The starting design was a 120-residue nanobody modelled against an HTH arsR-type domain-containing protein from Rickettsiaceae bacterium 4572_127. All structures and binding changes described here are a computational model's predictions, not measurements.

Target sequence: MKATTISVFKALGHKRRVQILKKISFRHQKKEKATLVFLSNELGIPRESTRFHLEELIKAKLIKKEKRKGGYVYISFERHLILDAKIALGEFLQ

Starting nanobody: DVQLVESGGGLVQPGGSLRLSCAASGDADSAVLMGWYRQAPGKQRELVATILLDVPTDYADSVKGRFTISRDNAKNTVYLQMNSLRPEDTAVYYCNAVRVSGGGVLYAYWGQGTLVTVSS

Backbone model:
Amino acid sequence: MKATTISVFKALGHKRRVQILKKISFRHQKKEKATLVFLSNELGIPRESTRFHLEELIKAKLIKKEKRKGGYVYISFERHLILDAKIALGEFLQ
Amino acid sequence: DVQLVESGGGLVQPGGSLRLSCAASGDADSAVLMGWYRQAPGKQRELVATILLDVPTDYADSVKGRFTISRDNAKNTVYLQMNSLRPEDTAVYYCNAVRVSGGGVLYAYWGQGTLVTVSS
Repeated sequence: MKATTISVFKALGHKRRVQILKKISFRHQKKEKATLVFLSNELGIPRESTRFHLEELIKAKLIKKEKRKGGYVYISFERHLILDAKIALGEFLQ
Repeated sequence: DVQLVESGGGLVQPGGSLRLSCAASGDADSAVLMGWYRQAPGKQRELVATILLDVPTDYADSVKGRFTISRDNAKNTVYLQMNSLRPEDTAVYYCNAVRVSGGGVLYAYWGQGTLVTVSS
């Protein structure tokens, strides 16, 4: 298993981070922006906790942030890393 | 814990279509990988299709172009649309989910299965 895949699994080891990823992916599918305020409100947790989880996802390269007028938006990052995680999960299930 | 309930199996003629559903409950929001596997009598369980988050990621060669996996994020439900069914698609179809817990530990969950029979 690649070291980057281990980092991805560690980042996904918290239910709030999985929820954040799903919500960012859903917003991207709808061509809408995912902001800290939006994610904090959707999860019902403080912005400080939400920011901490977002930084963990950024460290794992699962998302990135872009500066826009009015603050940062968060977007899904490398599809390649998602595919590598899929391969490792498939091997785990065999 | 994640609970998985499959539905939509049945008897269908060759060339027909079925749509399988997998409803996930419990800690379903924490599942990152879901998928469909099948087991025909006397054979090993085989991968049919997987979806990571909301991205379809794998299909068995034997089902490519005929089957489509999809996910409804609002309902925590995963679907398998099966078109152009053949007798060799006859099997028990199982839904699967993988959750990642603290420290990166992987947990797999399986449904009870739903029978699909393709026969004249």

Residues are numbered sequentially along each chain, not by an antibody scheme. The nanobody lay across a helical surface where hydrophobic side chains were flanked by lysines. In CDR1, the backbones of Asp29 and Ala31 hydrogen-bonded to target Lys22, while Val32 rested on target Leu12 and Val18. CDR2 reached target Leu21, Lys22, Ile82 and Lys86, and CDR3 covered target Phe9, Leu12, Gly13, Leu89, Phe92 and Leu93.

Each variant was made from, and compared with, the best design up to that point, called the parent sequence. Every substitution was in the nanobody.

## Leu53Met and Gly104Tyr

Leu53 in CDR2 packed against target Leu21 and Lys22, while Gly104 in CDR3 only grazed target Phe9 and Lys10. With methionine and tyrosine in their places, the variant was less likely to bind, by the model, and was dropped. It had no reliable pose from which to read contacts. Either the loss of leucine's branched shape or a bulky ring in place of a flexible glycine could have been responsible.

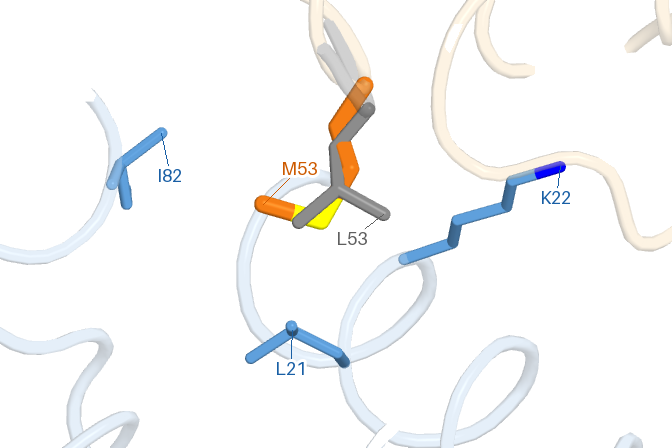
Leu53Met near target Leu21, Lys22 and Ile82, with the old side chain in gray, the new one in orange and target residues in blue. Only one of the repeated predictions is pictured each time, with dashes for its possible hydrogen bonds; the description keeps to bonds found in a majority of the models.

## Asp29Asn

Asp29 in CDR1 hydrogen-bonded to target Lys22 through its backbone. The calculation disfavored asparagine here, and the parent sequence stayed. The model could not place the variant with confidence. Asparagine keeps the backbone and roughly the shape of aspartate, so the negative charge may have mattered beside this lysine-rich surface.

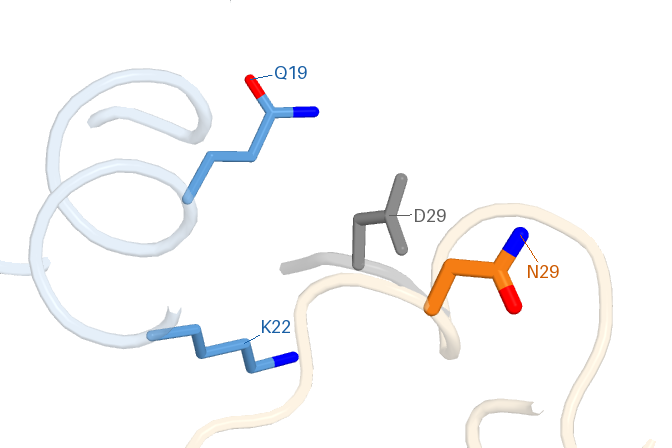
Asp29Asn beside target Gln19 and Lys22, with the variant laid onto the earlier design's pose.

## Asp27Glu and Leu106Ile

Asp27 in CDR1 had no consistent target contact, whereas Leu106 in CDR3 lay against target Phe9, Leu89 and Phe92. Conservative as both substitutions were, the pair was disfavored by the calculation and discarded. The binding pose was again uncertain. Isoleucine branches closer to the backbone and might have fitted the hydrophobic patch poorly, though the glutamate could not be ruled out.

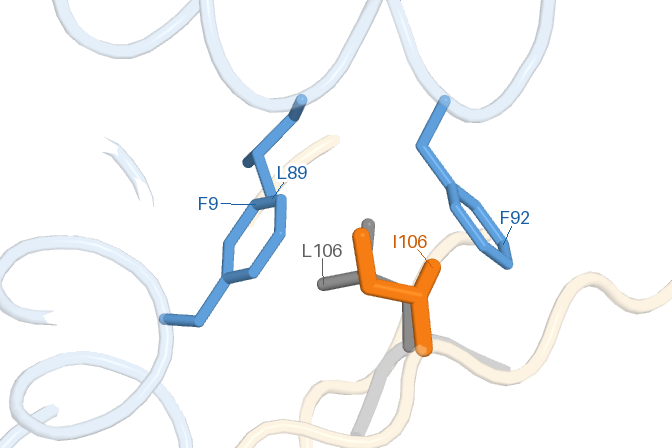
Leu106Ile with target Phe9, Leu89 and Phe92.

## Leu33Thr

Leu33, in CDR1, packed on target Leu89. Threonine made the nanobody far more likely to bind, by the model, and this variant became the parent sequence. The new side chain only brushed Leu89. In CDR2, Asp54 settled against target Lys22, and Thr57 stopped packing on target Lys86. Since direct contact shrank, I suspect that a less bulky, more polar residue allowed the surrounding loops to seat better.

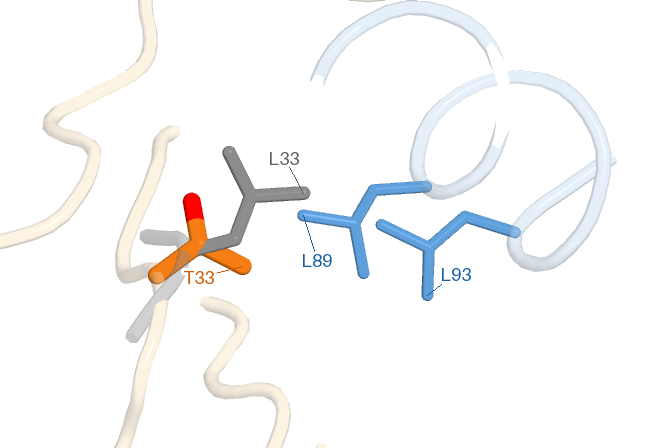
Leu33Thr with target Leu89 and Leu93.

## Ala31Ser and Gly104Pro

Ala31 in CDR1 made a backbone hydrogen bond to target Lys22, and Gly104 lay at the fringe of target Phe9 and Lys10. The calculation strongly disfavored the variant, which was set aside. Ser31 kept the hydrogen bond, Pro104 packed on Phe9, and Thr57 returned to target Lys86. However, Asp54 came off Lys22 and Val98 off target Leu89. Proline may have forced CDR3 into a less suitable shape, although its effect was not separated from the serine's.

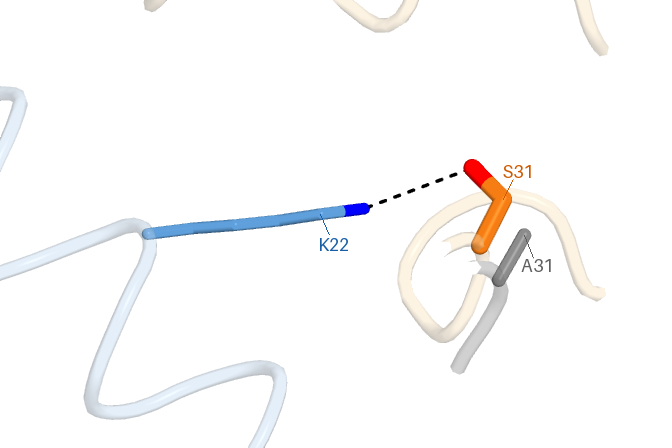
Ala31Ser next to target Lys22.

## Thr33Gln and Asp58Thr

Thr33 was in light contact with target Leu89, and Asp58 in CDR2 leaned on target Lys86. After both were replaced, binding was about as likely as before, by the model, so the parent sequence was retained. Gln33 packed on Leu89, while Thr58 drew back from Lys86. Thr57 regained its packing on that lysine, and Asp54 left target Lys22. Position 33 apparently had room for a longer polar side chain, unless opposing effects had cancelled.

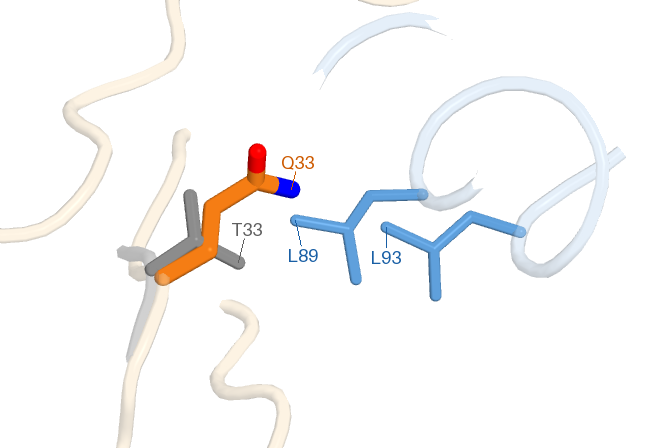
Thr33Gln with target Leu89 and Leu93.

## Asp54Glu and Ala108Val

Asp54 sat against target Lys22, and Ala108 in CDR3 against target Phe92. Enlarging both left the variant far less likely to bind, by the model, and it went no further. No dependable pose emerged. Each substitution preserved the chemistry while adding size, so crowding at one or both sites was a plausible cause.

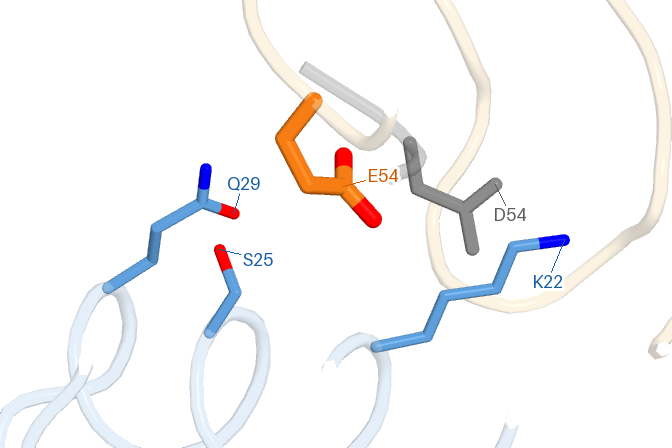
Asp54Glu near target Lys22, Ser25 and Gln29.

## Tyr107Ile

Tyr107 in CDR3 made only glancing contact with target Phe92. The calculation was essentially indifferent to isoleucine, and tyrosine was kept. Ile107 was just as peripheral, although Val32 picked up packing on target Leu89. The aromatic ring seemed to contribute little to this interface.

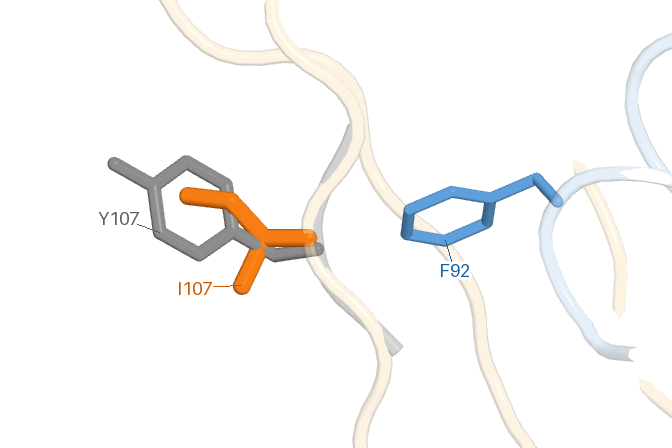
Tyr107Ile beside target Phe92.

## Pro56Phe and Ser101Arg

Pro56 in CDR2 made no lasting contact with the target, and Ser101 in CDR3 skimmed target Gly13. This pair was strongly favored by the calculation, and both substitutions entered the parent sequence. Phe56 packed on target Ile82, its neighbor Val55 gained target Ser25 and Phe26, and Val32 reached target Leu89. Arg101 remained marginal, and the backbone hydrogen bond between Gly102 and target Gly13 disappeared. The broader hydrophobic contact along CDR2 was the likelier source of the gain, though this variant alone could not establish that.

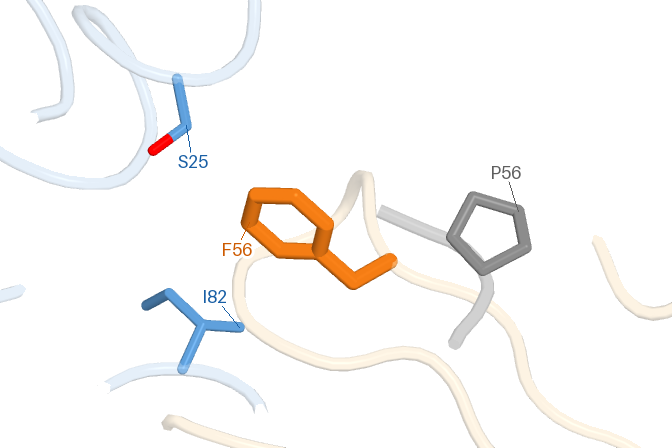
Pro56Phe with target Ser25 and Ile82.

## Arg101Ser and Val105Arg

Arg101, hardly in contact with target Gly13, was returned to serine, while Val105, a CDR3 residue with no stable target partner, became arginine. By the model, the likelihood of binding hardly moved, and the parent sequence stood. Neither new side chain engaged the target appreciably, but Gly102 recovered its hydrogen bond to Gly13. Giving up Arg101 at no evident cost pointed to Phe56 as the main contributor to the preceding gain, provided Arg105 was not compensating.

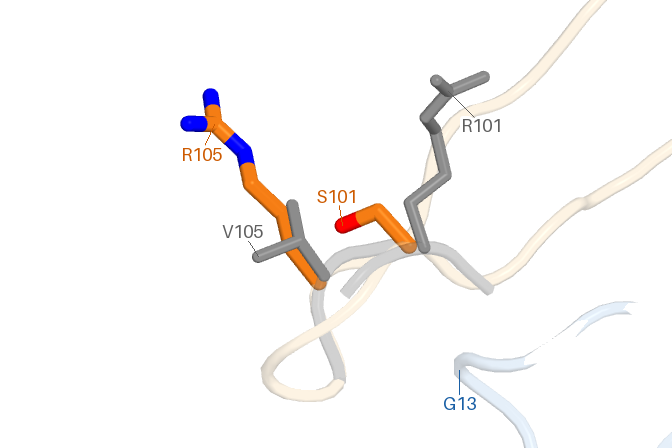
Arg101Ser and Val105Arg, shown with target Gly13.

## Leu53Ala and Phe56Glu

Leu53 spanned target Leu21 and Lys22, and Phe56 covered target Ile82. The variant replacing both was much less likely to bind, by the model, and was rejected. Ala53 retained only Leu21. Glu56 still touched Ile82 and formed salt bridges with target Arg79 and Lys86, and there were smaller gains at Leu52, Thr57 and Gly102. Val32, though, lost its packing on target Leu12, Val18 and Leu89. The new charge pairs apparently could not repay the lost hydrophobic contact, perhaps because surface salt bridges compete with water.

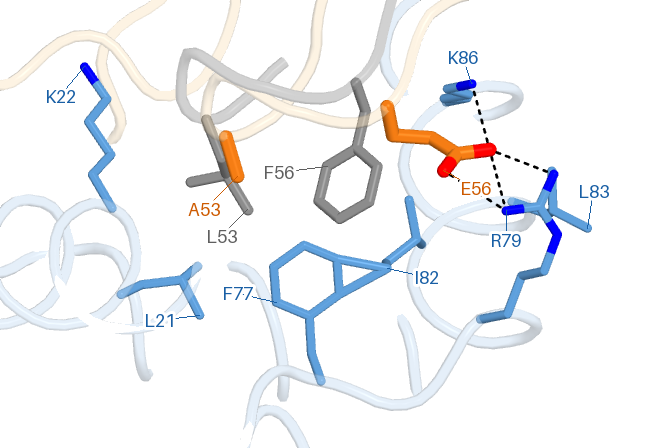
Phe56Glu and Leu53Ala among target Leu21, Lys22, Arg79, Ile82 and Lys86.

## Arg101Lys and Tyr107Phe

Arg101 and Tyr107 lay at the interface rim, just reaching target Gly13 and Phe92, respectively. The calculation neither favored nor disfavored the pair to any real extent, leaving the parent sequence unchanged. Lysine and phenylalanine made the same faint contacts, and the hydrogen bond from Gly102 to Gly13 reappeared. Both positions looked permissive, and that bond again brought no clear advantage.

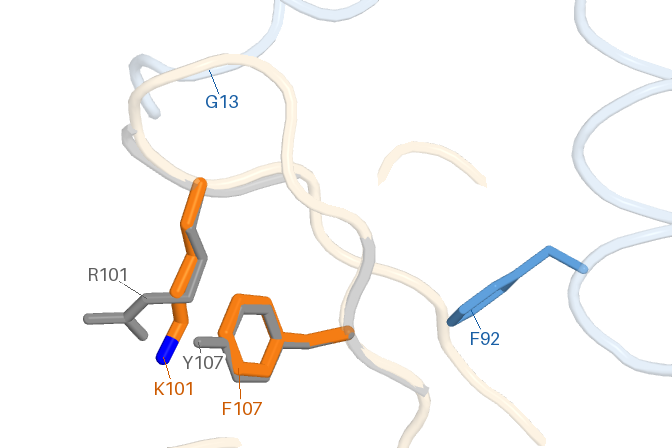
Arg101Lys and Tyr107Phe with target Gly13 and Phe92.

## Asp54Leu and Val55Gln

In the parent sequence, Asp54 packed on target Lys22 and formed a salt bridge with it, while Val55 nestled against target Ser25, Phe26 and Gln29. These substitutions were disfavored by the calculation and not carried forward. Leu54 still touched Lys22 and made a backbone hydrogen bond to Gln29, but the salt bridge was gone. Gln55 hydrogen-bonded to Ser25 while losing its packing on Phe26 and Gln29, and Leu53 slipped off Lys22. The new hydrogen bonds were probably a poor exchange for the charge pair and the nonpolar fit.

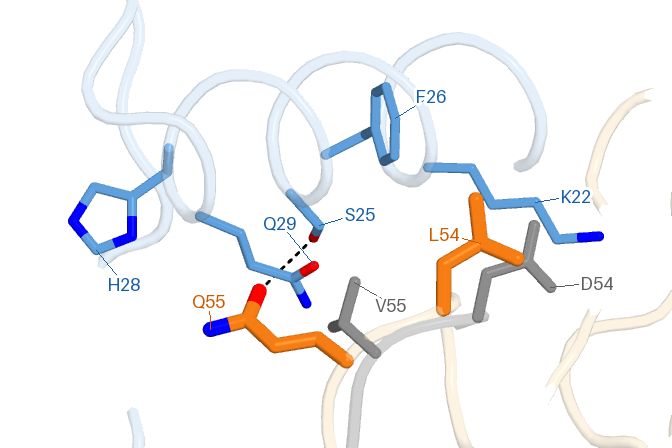
Val55Gln and Asp54Leu near target Lys22, Ser25, Phe26 and Gln29.

## Gly104Leu

Gly104, still only brushing target Phe9 and Lys10, was now changed on its own. Leucine made binding less likely, by the model, so glycine remained. Leu104 packed on target Ile6, Phe9 and Lys10, and Leu52 gained target Ile82, but Leu106 lost Phe9 and Val32 lost target Leu89. The added side chain seemed to displace existing packing. Together with the tyrosine and proline variants, this suggested that the loop benefited from glycine's small size or backbone freedom.

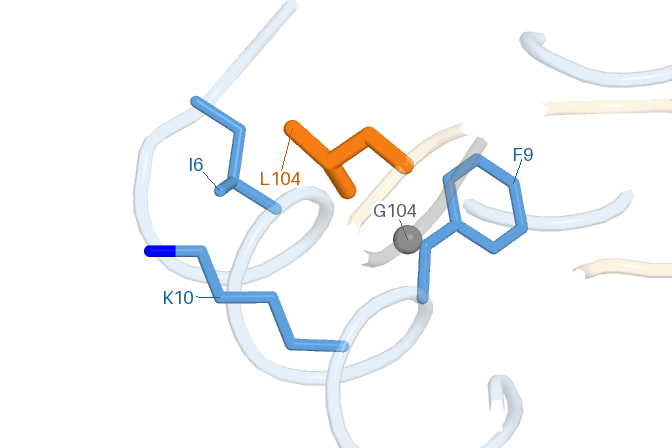
Gly104Leu against target Ile6, Phe9 and Lys10.

## Val100Phe and Tyr107Met

Val100 in CDR3 fitted against target Phe9, Leu12 and Gly13, while Tyr107 skirted target Phe92. The calculation disfavored the combination, and the parent sequence was kept. Phe100 held Phe9 and Leu12 but exchanged Gly13 for target Leu89, and Met107 had no regular contact. Val32 and Thr33 both lost Leu89, and framework Tyr37 lost target Leu93, despite new contacts from Thr50, Leu52 and Phe56. Given the earlier tolerance at position 107, the likelier culprit was the larger ring crowding its neighbors off Leu89.

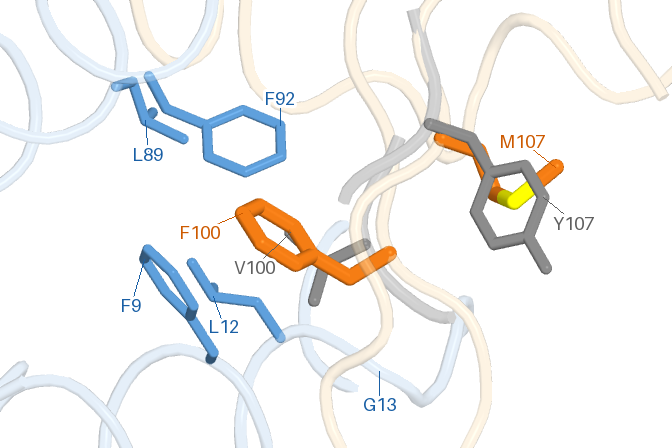
Val100Phe and Tyr107Met with target Phe9, Leu12, Gly13, Leu89 and Phe92.

## Asp27Asn and Leu53Trp

Asp27 by now formed a salt bridge with target Lys15, and Leu53 still lay on target Leu21 and Lys22. By the model, this variant was far less likely to bind, and it was abandoned. The pose shifted, with Trp53 packing on target Gly13, His14, Lys15 and Val18 and hydrogen-bonding to the backbone of target Leu12. Asn27 made no consistent contact. Although other contacts formed, Asp29 and Ala31 lost their hydrogen bonds to Lys22, and Ser30 left Lys15. Tryptophan may have been too large for the leucine's site, with the lost charge further loosening CDR1.

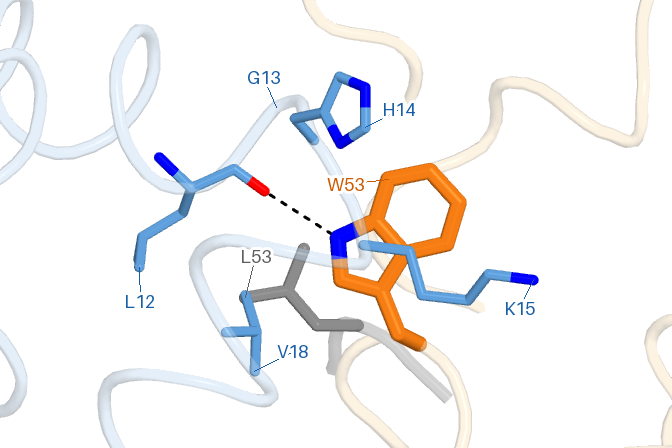
Leu53Trp near target Leu12, Gly13, His14, Lys15 and Val18, with the old binder laid onto the new pose.

## Thr33Asn and Val105Arg

Thr33 packed on target Leu89 in this parent sequence, and Val105 remained without a persistent partner. The calculation favored the variant, and both substitutions were kept. Asn33 stayed on Leu89, Arg105 found no steady contact, and Val32 and Leu106 lost their packing on Leu89. These contacts did not explain the improvement. Arg105 had appeared earlier without evident benefit, which hinted at Asn33, but neither was tested alone.

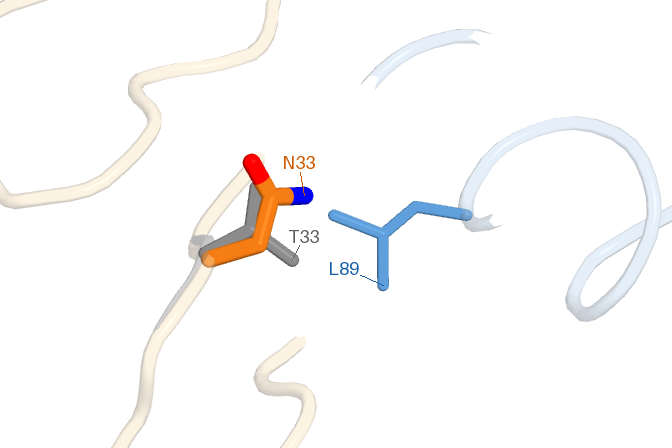
Thr33Asn beside target Leu89.

## What the target wants from a binder

The best design overall carried Leu33Asn, Pro56Phe, Ser101Arg and Val105Arg. It had a confidently predicted interface and was far more likely to bind, by the model, than the starting design.

Final nanobody: DVQLVESGGGLVQPGGSLRLSCAASGDADSAVNMGWYRQAPGKQRELVATILLDVFTDYADSVKGRFTISRDNAKNTVYLQMNSLRPEDTAVYYCNAVRVRGGGRLYAYWGQGTLVTVSS

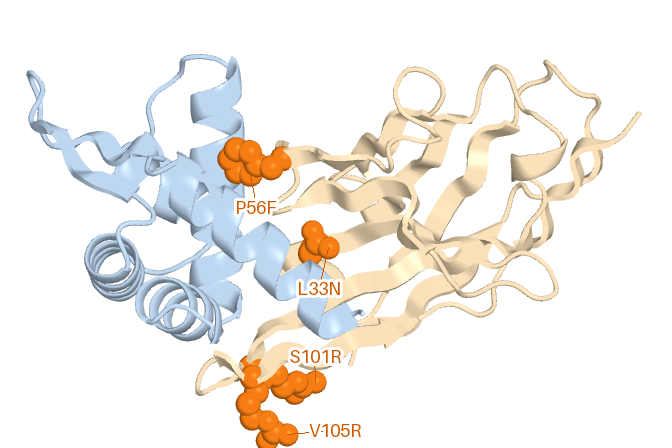
The whole final complex, with the target in pale blue, the binder in pale orange and the side chains that differ from the start as orange spheres.

The predictions favored closely fitted hydrophobic side chains over the target's nonpolar surface. In CDR2, that meant Leu53 on target Leu21 and Lys22, Val55 on target Ser25, Phe26 and Gln29, and Phe56 on target Ile82. Val32 covered target Leu12 and Val18, while Val98, Val100, Leu106 and Ala108 shared the patch formed by target Phe9, Leu12, Leu89, Phe92 and Leu93. Position 33 was the exception, where polar threonine or asparagine was preferred to leucine beside target Leu89.

Around target Lys15 and Lys22, the calculation favored keeping aspartates at binder positions 27, 29 and 54, with the backbones of Asp29 and Ala31 bonded to Lys22. Only Asp29 was tested alone, and many of the hydrophobic preferences likewise rested on paired substitutions or on contacts. Positions 101, 105 and 107 appeared tolerant.

The predictions argued against replacing Gly104 or Leu53, enlarging residues that already fitted, such as Val100, and trading hydrophobic packing for salt bridges or hydrogen bonds. New contacts generally failed to help when they came at the expense of the packing around them.